# Mutating a minibinder against GDP-mannose 4,6-dehydratase

The binder covered a surface of bacterial GDP-mannose 4,6-dehydratase made up of a short β-strand, a helix rich in aromatic and methionine side chains, and the neighboring loops. The starting design, a 69-residue minibinder, laid its second strand alongside the target's strand and its two helices against the target's helix.

Target sequence: MFNHESPLRGETFVTRKITKAVGRISAGIQSKLTLGNLDASRDWGFAKDYVRGMWLMMQHEQPEDWVLATGVTKTVREFAEQAFSYVNLNWEDYVISSEKYFRPNEVDYLLGDSSKARKQLSWEPSVDFKGLVQIMVDHDINEAKKI

Starting binder: QSSVIVVRHEGIRVEIRFSEYGPDAEAALEELIREVREELASGPPNPARARRTVEFFERVLEKLREREQ

Backbone model:
């Protein structure tokens, strides 16, 4: 399993569920998207930024403990809004939030503190939230064309 | 949703919050591993670091592949 969002793993991951729906809705083969708790928050980052961070760690003179994370949280609502906006759609026309999909005791405080890596390795994510969403939506628009 | 991977190798520990879409993460890791292996074969300035780098990235790649199953 990828620890990052991926088309191969993404049908159970909320980010991929959203971008897959955007691609399919844009292609006219899906009409609605049902999600769980829209207010759940996550730290979402781009995999190539983490690969670069790991490279910098290995150039560091001593073995140490590191955390790589963007340090920015966004809600599922914000992800959906951005993904639908990217294709000029209003997410409110398509997204339904259902308590059936709420996870019991869902709290995501997996926000990582990457300040050590930023200070000691000069590591910074190169893809911001908007860019990440664009990458994922573009991929799934193309995937929907293959249906 | 698991967006965290922890890798430990030879005194290095990294915790990575992978909550991003990145379809070529494995490809990027494979390319880096190949490049460092070529450097090892040609006599790098710090062979121990180059070897440790390859081994660490191989462990990361293994973790990524295991989670795909």
């Amino acid at each position: 399993m990828f620890n990052h969002e991926s088309p191969l793993r993404g049908e159970t991951f909320v980010t991929r569920k959203i971008t897959k729906a955007v691609g399919r809705i844009s292609a006219g083969i899906q009409s609605k998207l049902t999600l769980g708790n829209l207010d759940a928050s996550r730290d979402w980052g781009f995999a190539k930024d983490y690969v670069r961070g790991m490279w910098l760690m290995m150039q560091h003179e001593q073995p140490e403990d590191w955390v790589l994370a963007t340090g920015v949280t966004k809600t599922v609502r914000e992800f959906a809004e951005q993904a639908f906006s990217y294709v000029n759609l209003n997410w409110e026309d398509y997204v339904i939030s259902s308590e059936k999909y709420f996870r019991p005791n869902e709290v995501d405080y997996l926000l990582g503190d990457s300040s050590k890596a930023r200070k000691q390795l000069s590591w910074e994510p190169s893809v911001d939230f908007k860019g990440l969403v664009q990458i994922m939506v573009d991929h799934d628009i193309n995937e929907a064309k293959k249906i | 949703q698991s967006s965290v991977i922890v890798v430990r190798h030879e005194g290095i520990r990294v915790e990575i919050r992978f909550s991003e879409y990145g379809p070529d993460a494995e490809a990027a890791l494979e390319e880096l591993i190949r490049e460092v292996r070529e450097e090892l074969a040609s006599g790098p300035p710090n062979p121990a670091r180059a070897r440790r780098t390859v081994e660490f990235f191989e462990r990361v790649l293994e973790k990524l592949r295991e989670r795909e199953q």

All structures and binding effects described here were computed, and none has been tested by experiment. Each variant was compared with the parent sequence, meaning the best design up to that point. Mutations always refer to the binder.

## Variant 1: R67→L

R67, near the end of the binder's second helix, had no persistent contact with the target. The variant ranked about level, and the parent sequence was kept. Leucine found no partner either, which probably explains why losing the charge mattered little.

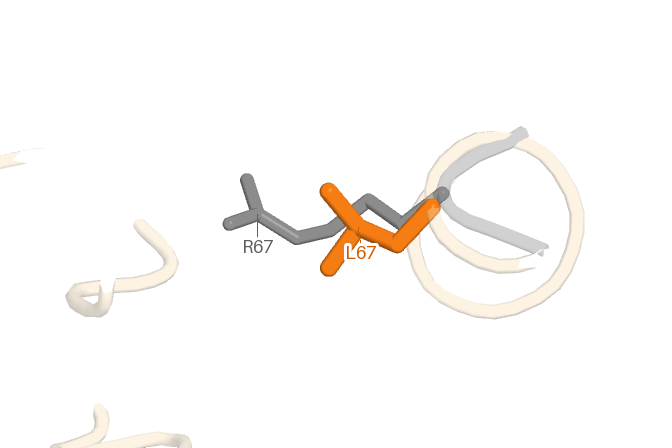
R67→L, with the old binder overlaid on the new pose, the old side chain gray and the new one orange; target residues, blue in these close-ups, are too distant to appear. The close-ups each come from a single predicted structure, whose polar contacts are dashed; the text goes by what most predictions agree on, which may be fewer bonds.

## Variant 2: F57→G

F57, in the second helix, rested against target M54, W55 and M58. The variant ranked worse and was discarded. It could not be placed reliably on the target. Glycine probably left this hydrophobic patch uncovered and may also have loosened the helix.

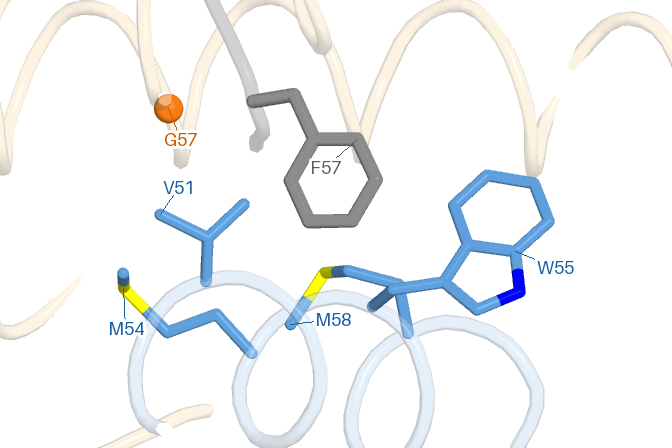
F57→G beside target V51, M54, W55 and M58.

## Variant 3: E10→G

E10, in the loop before the binder's second strand, only grazed target P63. Predicted binding was essentially unchanged, so the parent sequence stayed. Glycine grazed the same proline, suggesting that the glutamate had contributed little.

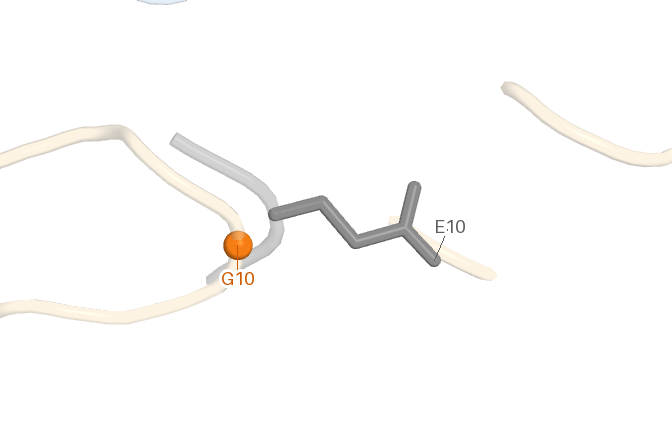
E10→G, with no target residue near enough to be shown.

## Variant 4: Y21→P

Y21, in the loop after the second strand, lay against target M136. The variant ranked about the same and was not adopted. The binder shifted, leaving proline in faint contact with target T12. In the starting design, the tyrosine's contact was apparently dispensable.

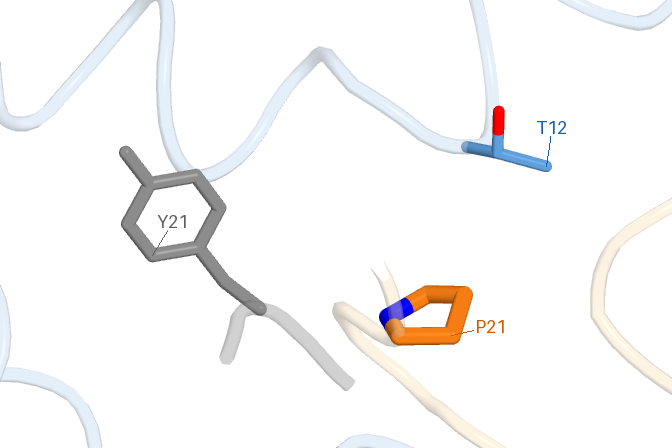
Y21→P near target T12, with the old binder overlaid on the new pose.

## Variant 5: S3→D + S19→P + A50→V + T53→S

Binder loop residue S19 touched target W44, and T53 in the second helix touched target W55 and M58. Binder S3 and A50 had no regular partners. The combination was predicted to boost binding and became the parent sequence.

The binder settled into a new position, with P19 against target A47 and Y50 and the neighboring F18 against target R42, D43 and W44. D3 brushed target T12 and R42, S53 retained target M58, and V50 made no lasting contact. Proline may have stiffened the loop in a favorable shape, but no single mutation could be credited.

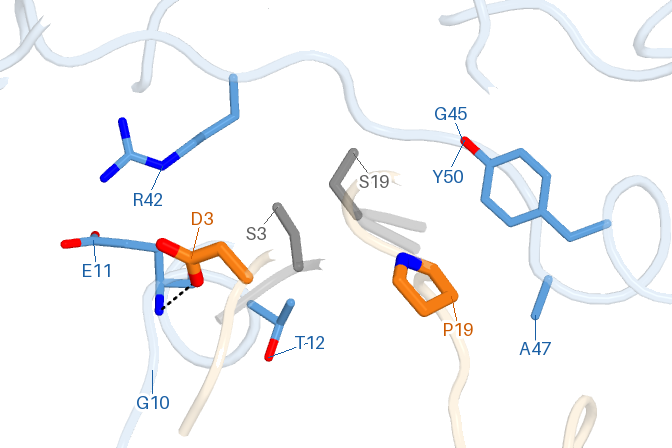
S19→P and S3→D with nearby target residues, including T12, R42, A47 and Y50.

## Variant 6: Y21→P

In the new parent sequence, Y21 lay against target F46, M136 and H139 and hydrogen-bonded to H139. This time the mutation ranked worse and was rejected. Proline merely grazed target A47, and binder F18 lost its backbone hydrogen bond to target G45. The tyrosine now had more contacts to lose, which likely explains why the same mutation gave a different result.

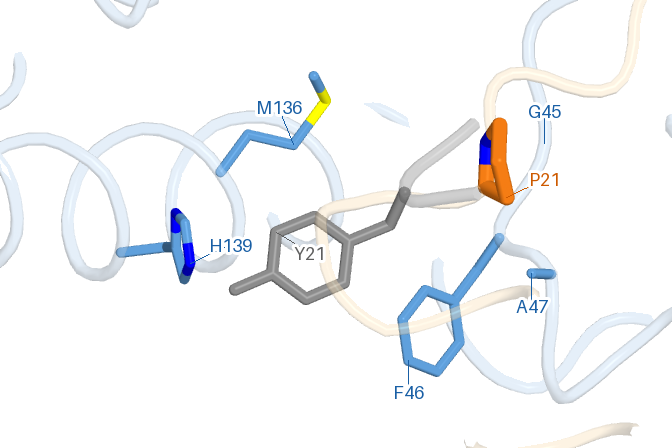
Y21→P among target G45, F46, A47, M136 and H139.

## Variant 7: F18→N

Loop residue F18 contacted target R42, D43 and W44, and its backbone paired with target G45. Asparagine was predicted to diminish binding and was not kept. It still touched target D43 and W44 and hydrogen-bonded to the D43 backbone, but the R42 and G45 interactions vanished, as did binder Y21's contacts with target F46 and H139. A small polar group seemed unable to seat the loop as the ring had.

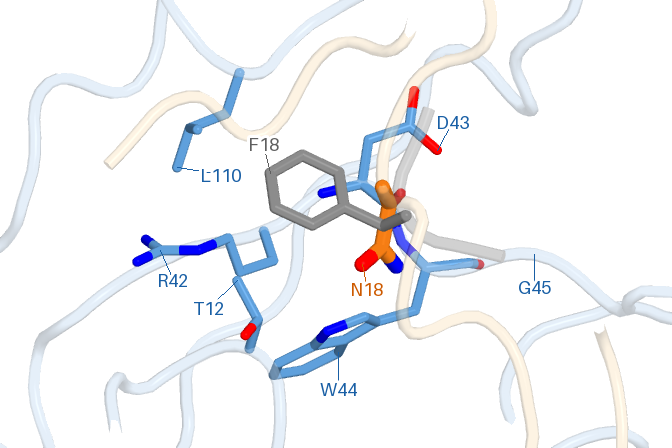
F18→N beside target R42, D43, W44 and G45.

## Variant 8: E15→I + F18→Y + R49→Y + S53→M

Strand residue E15 paired through its backbone with target W66 and L68 and touched target V67, while F18 lay along target R42 to G45. In the second helix, R49 hydrogen-bonded to the backbone of target Q59, and S53 met target M58. The variant ranked far worse and was dropped. No dependable binding arrangement emerged, so the loss could not be traced to a particular mutation.

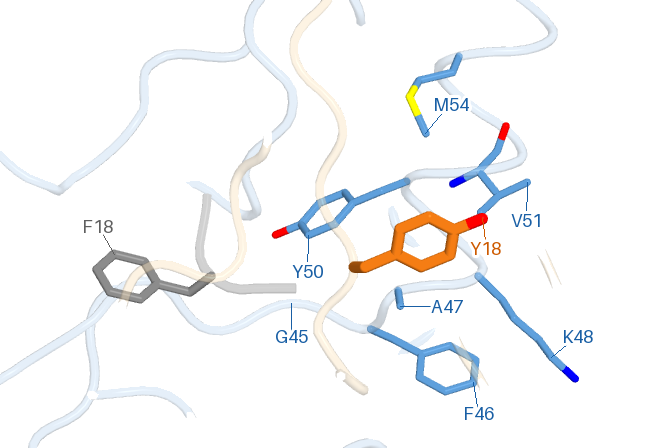
F18→Y, with the variant overlaid on the earlier pose near target G45, F46, A47 and Y50.

## Variant 9: R49→E

R49 reached from the second helix to the backbone of target Q59. Reversing its charge was predicted to diminish binding, and arginine was retained. Glutamate made no lasting contact, and binder P19 and Y21 lost interactions too. Arginine can donate hydrogen bonds to backbone carbonyls at the end of a helix, whereas a carboxylate cannot, a plausible reason for the decline.

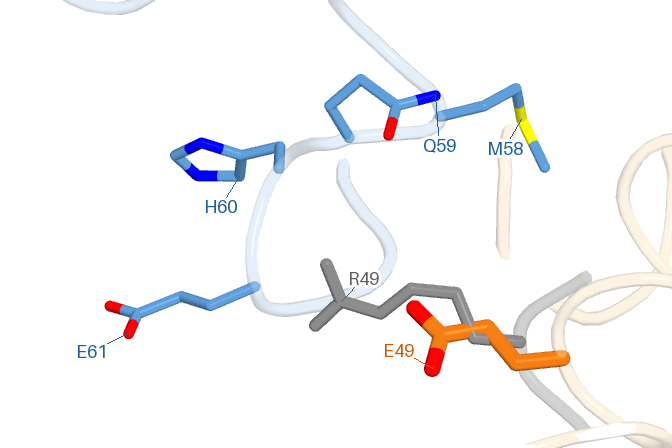
R49→E near target M58, Q59, H60 and E61.

## Variant 10: G11→R

G11, in the turn before the second strand, lightly touched target P63, E64 and D65. The variant ranked far worse and was set aside. Arginine leaned on target P63, but binder Y21 lost target F46 and binder A25 lost target A47. The turn may need backbone angles that glycine adopts most easily, or may lack room for a large side chain.

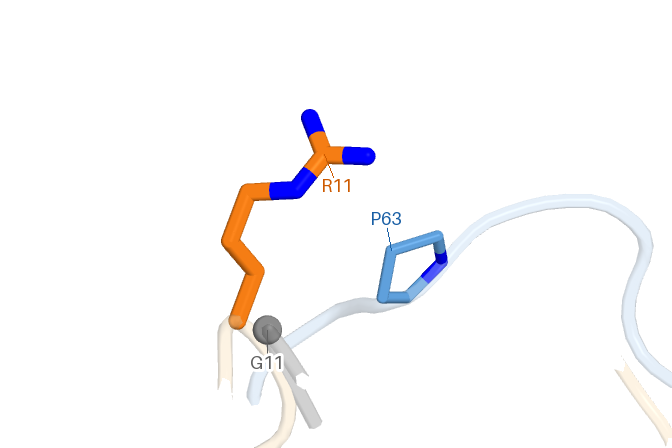
G11→R next to target P63.

## Variant 11: R13→N

R13, in the second strand, formed backbone hydrogen bonds with target E64 and W66 and lay against target D65. The mutation was predicted to diminish binding greatly and was rejected. Asparagine hydrogen-bonded to target D65 and kept the W66 pairing, but the E64 pairing disappeared, along with several contacts of binder Y21. Asparagine favors strands less than arginine does, and losing a positive charge beside two acidic residues may have added to the cost.

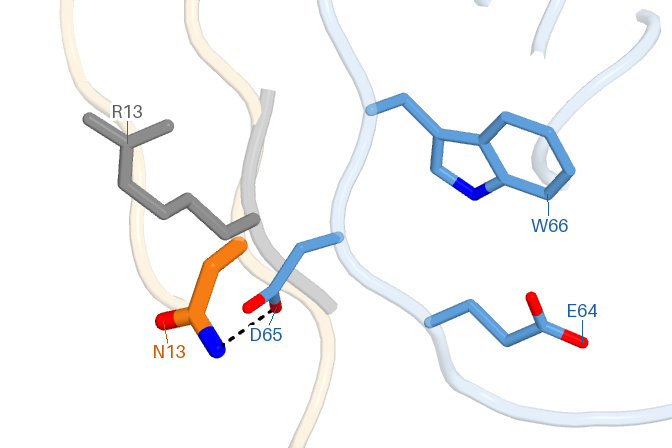
R13→N beside target E64, D65 and W66.

## Variant 12: R17→F

R17, at the end of the second strand, touched target A69 and G112 and hydrogen-bonded to the backbone of target L110. Its own backbone bonded to target Y50 and L68. The variant ranked better and became the parent sequence.

Phenylalanine gave up the L110 bond but kept the other interactions and added target D43, V67 and L111. The ring probably filled this largely nonpolar site better than a flexible, charged chain.

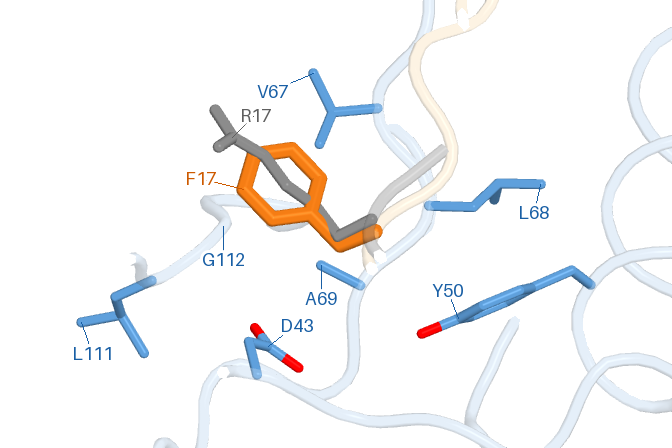
R17→F among target D43, Y50, V67, L68, A69, L111 and G112.

## Variant 13: H9→F

H9, in the binder's first strand, had no regular target partner. The variant ranked worse and was not carried forward. Phenylalanine also stayed clear of the target, while binder V36 gained target W55 and binder A25 lost target A47. These contacts offered no clear explanation.

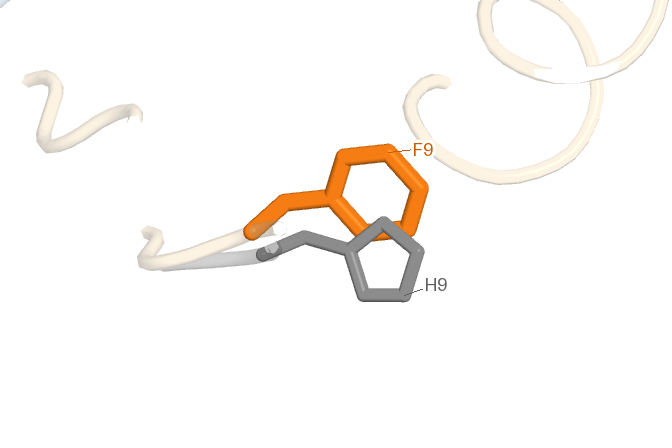
H9→F, with no target residue close enough to appear.

## Variant 14: G11→L + E20→R + S53→A + F57→Y

Loop residue E20 hydrogen-bonded to target T15, touched target W44, L132 and M136, and paired through its backbone with target G45 and A47. G11 skimmed target P63 to D65, S53 met target M58, and F57 covered target M54, W55 and M58. Together the mutations ranked far worse, leaving the parent sequence in place.

The binder moved, R20 touched only target F13, and binder F18 left target R42 to W44. A53 and Y57 kept their predecessors' partners, and L11 rested on target P63. Losing the glutamate's network and replacing the turn glycine were both plausible causes, but this variant could not separate them.

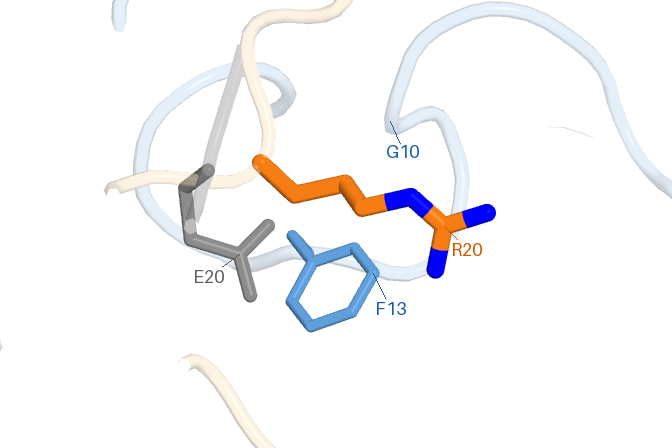
E20→R near target G10 and F13, with the old binder overlaid on the new pose.

## Variant 15: A25→P

A25, early in the binder's first helix, sat against target A47. Proline was predicted to diminish binding and was discarded. It lost that contact, although gains appeared elsewhere, including a salt bridge from binder E68 to target R9. Its rigid ring may have distorted the helix at this point of close approach.

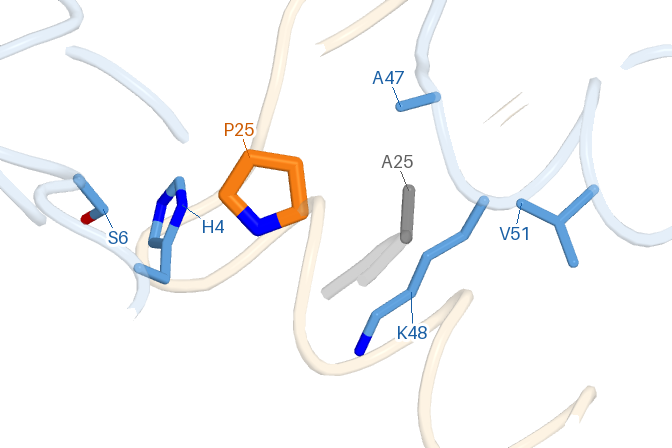
A25→P near target A47, K48 and V51.

## Variant 16: G22→I

G22, at the start of the first helix, made no consistent target contact. The variant ranked better and became the parent sequence. Isoleucine only brushed target A47, while binder V14 gained target M54. So little direct contact hardly explained the gain, though replacing a flexible glycine may have steadied the helix.

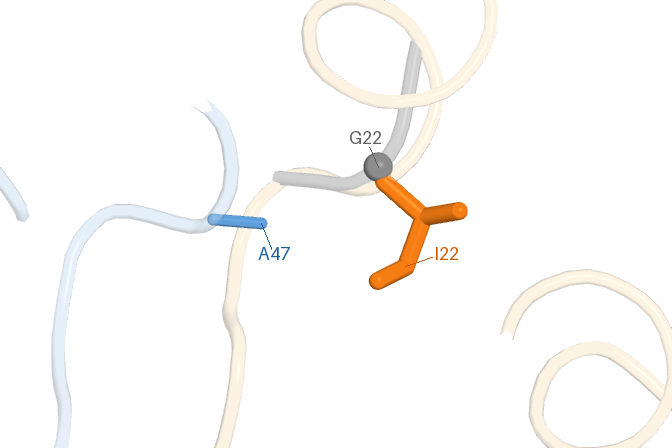
G22→I beside target A47.

## Variant 17: A25→L

A25 still faced target A47. Enlarging it was predicted to diminish binding sharply, so alanine stayed. Leucine maintained the contact, but binder D3, V14 and D24 lost target F13, M54 and K48, respectively. Taken with the proline result, this suggested a tight spot suited to a small, helix-friendly residue.

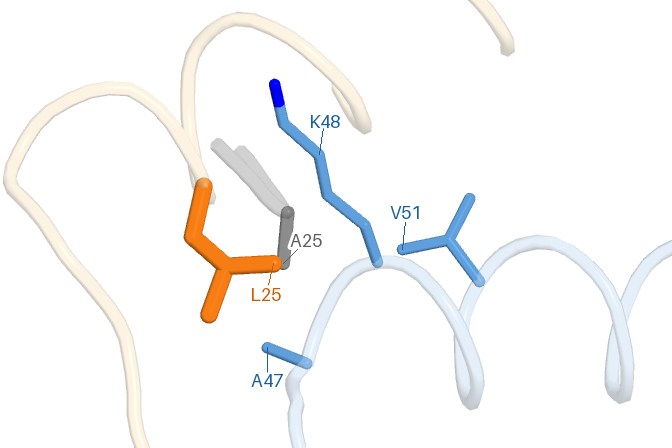
A25→L among target A47, K48 and V51.

## What the target wants from a binder

The best design was variant 16, which carried S3→D + R17→F + S19→P + G22→I + A50→V + T53→S. It ranked far better than the starting design, and its interface was predicted with confidence.

Final binder: QSDVIVVRHEGIRVEIFFPEYIPDAEAALEELIREVREELASGPPNPARVRRSVEFFERVLEKLREREQ

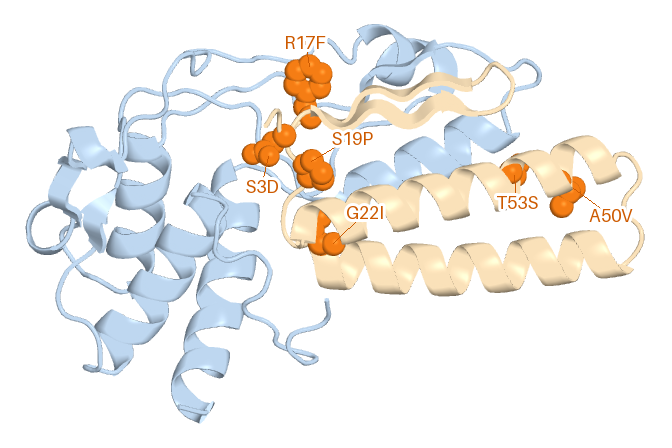
The final complex, with the target pale blue, the binder pale orange and the side chains that differ from the start as orange spheres.

The predictions favored a binder strand, R13 to F17, paired with target E64 to L68. Arginine suited its acidic end, and phenylalanine suited the site beside target V67, A69 and L111. In the following loop, they favored aromatic rings at binder positions 18 and 21, the latter able to hydrogen-bond to target H139. Binder P19 and E20 were also well connected, although neither was tested alone.

Target M54, W55 and M58 called for hydrophobic cover, supplied largely by binder F57 with help from F56 and V60. The end of that target helix suited a hydrogen-bond donor such as binder R49. Isoleucine was preferred to glycine at binder position 22.

The models argued against bulky replacements for binder G11, leucine or proline at 25, asparagine at 13 or 18, phenylalanine at 9, a negative charge at 49, and stripping the ring from 57 or, once the loop was seated, from 21.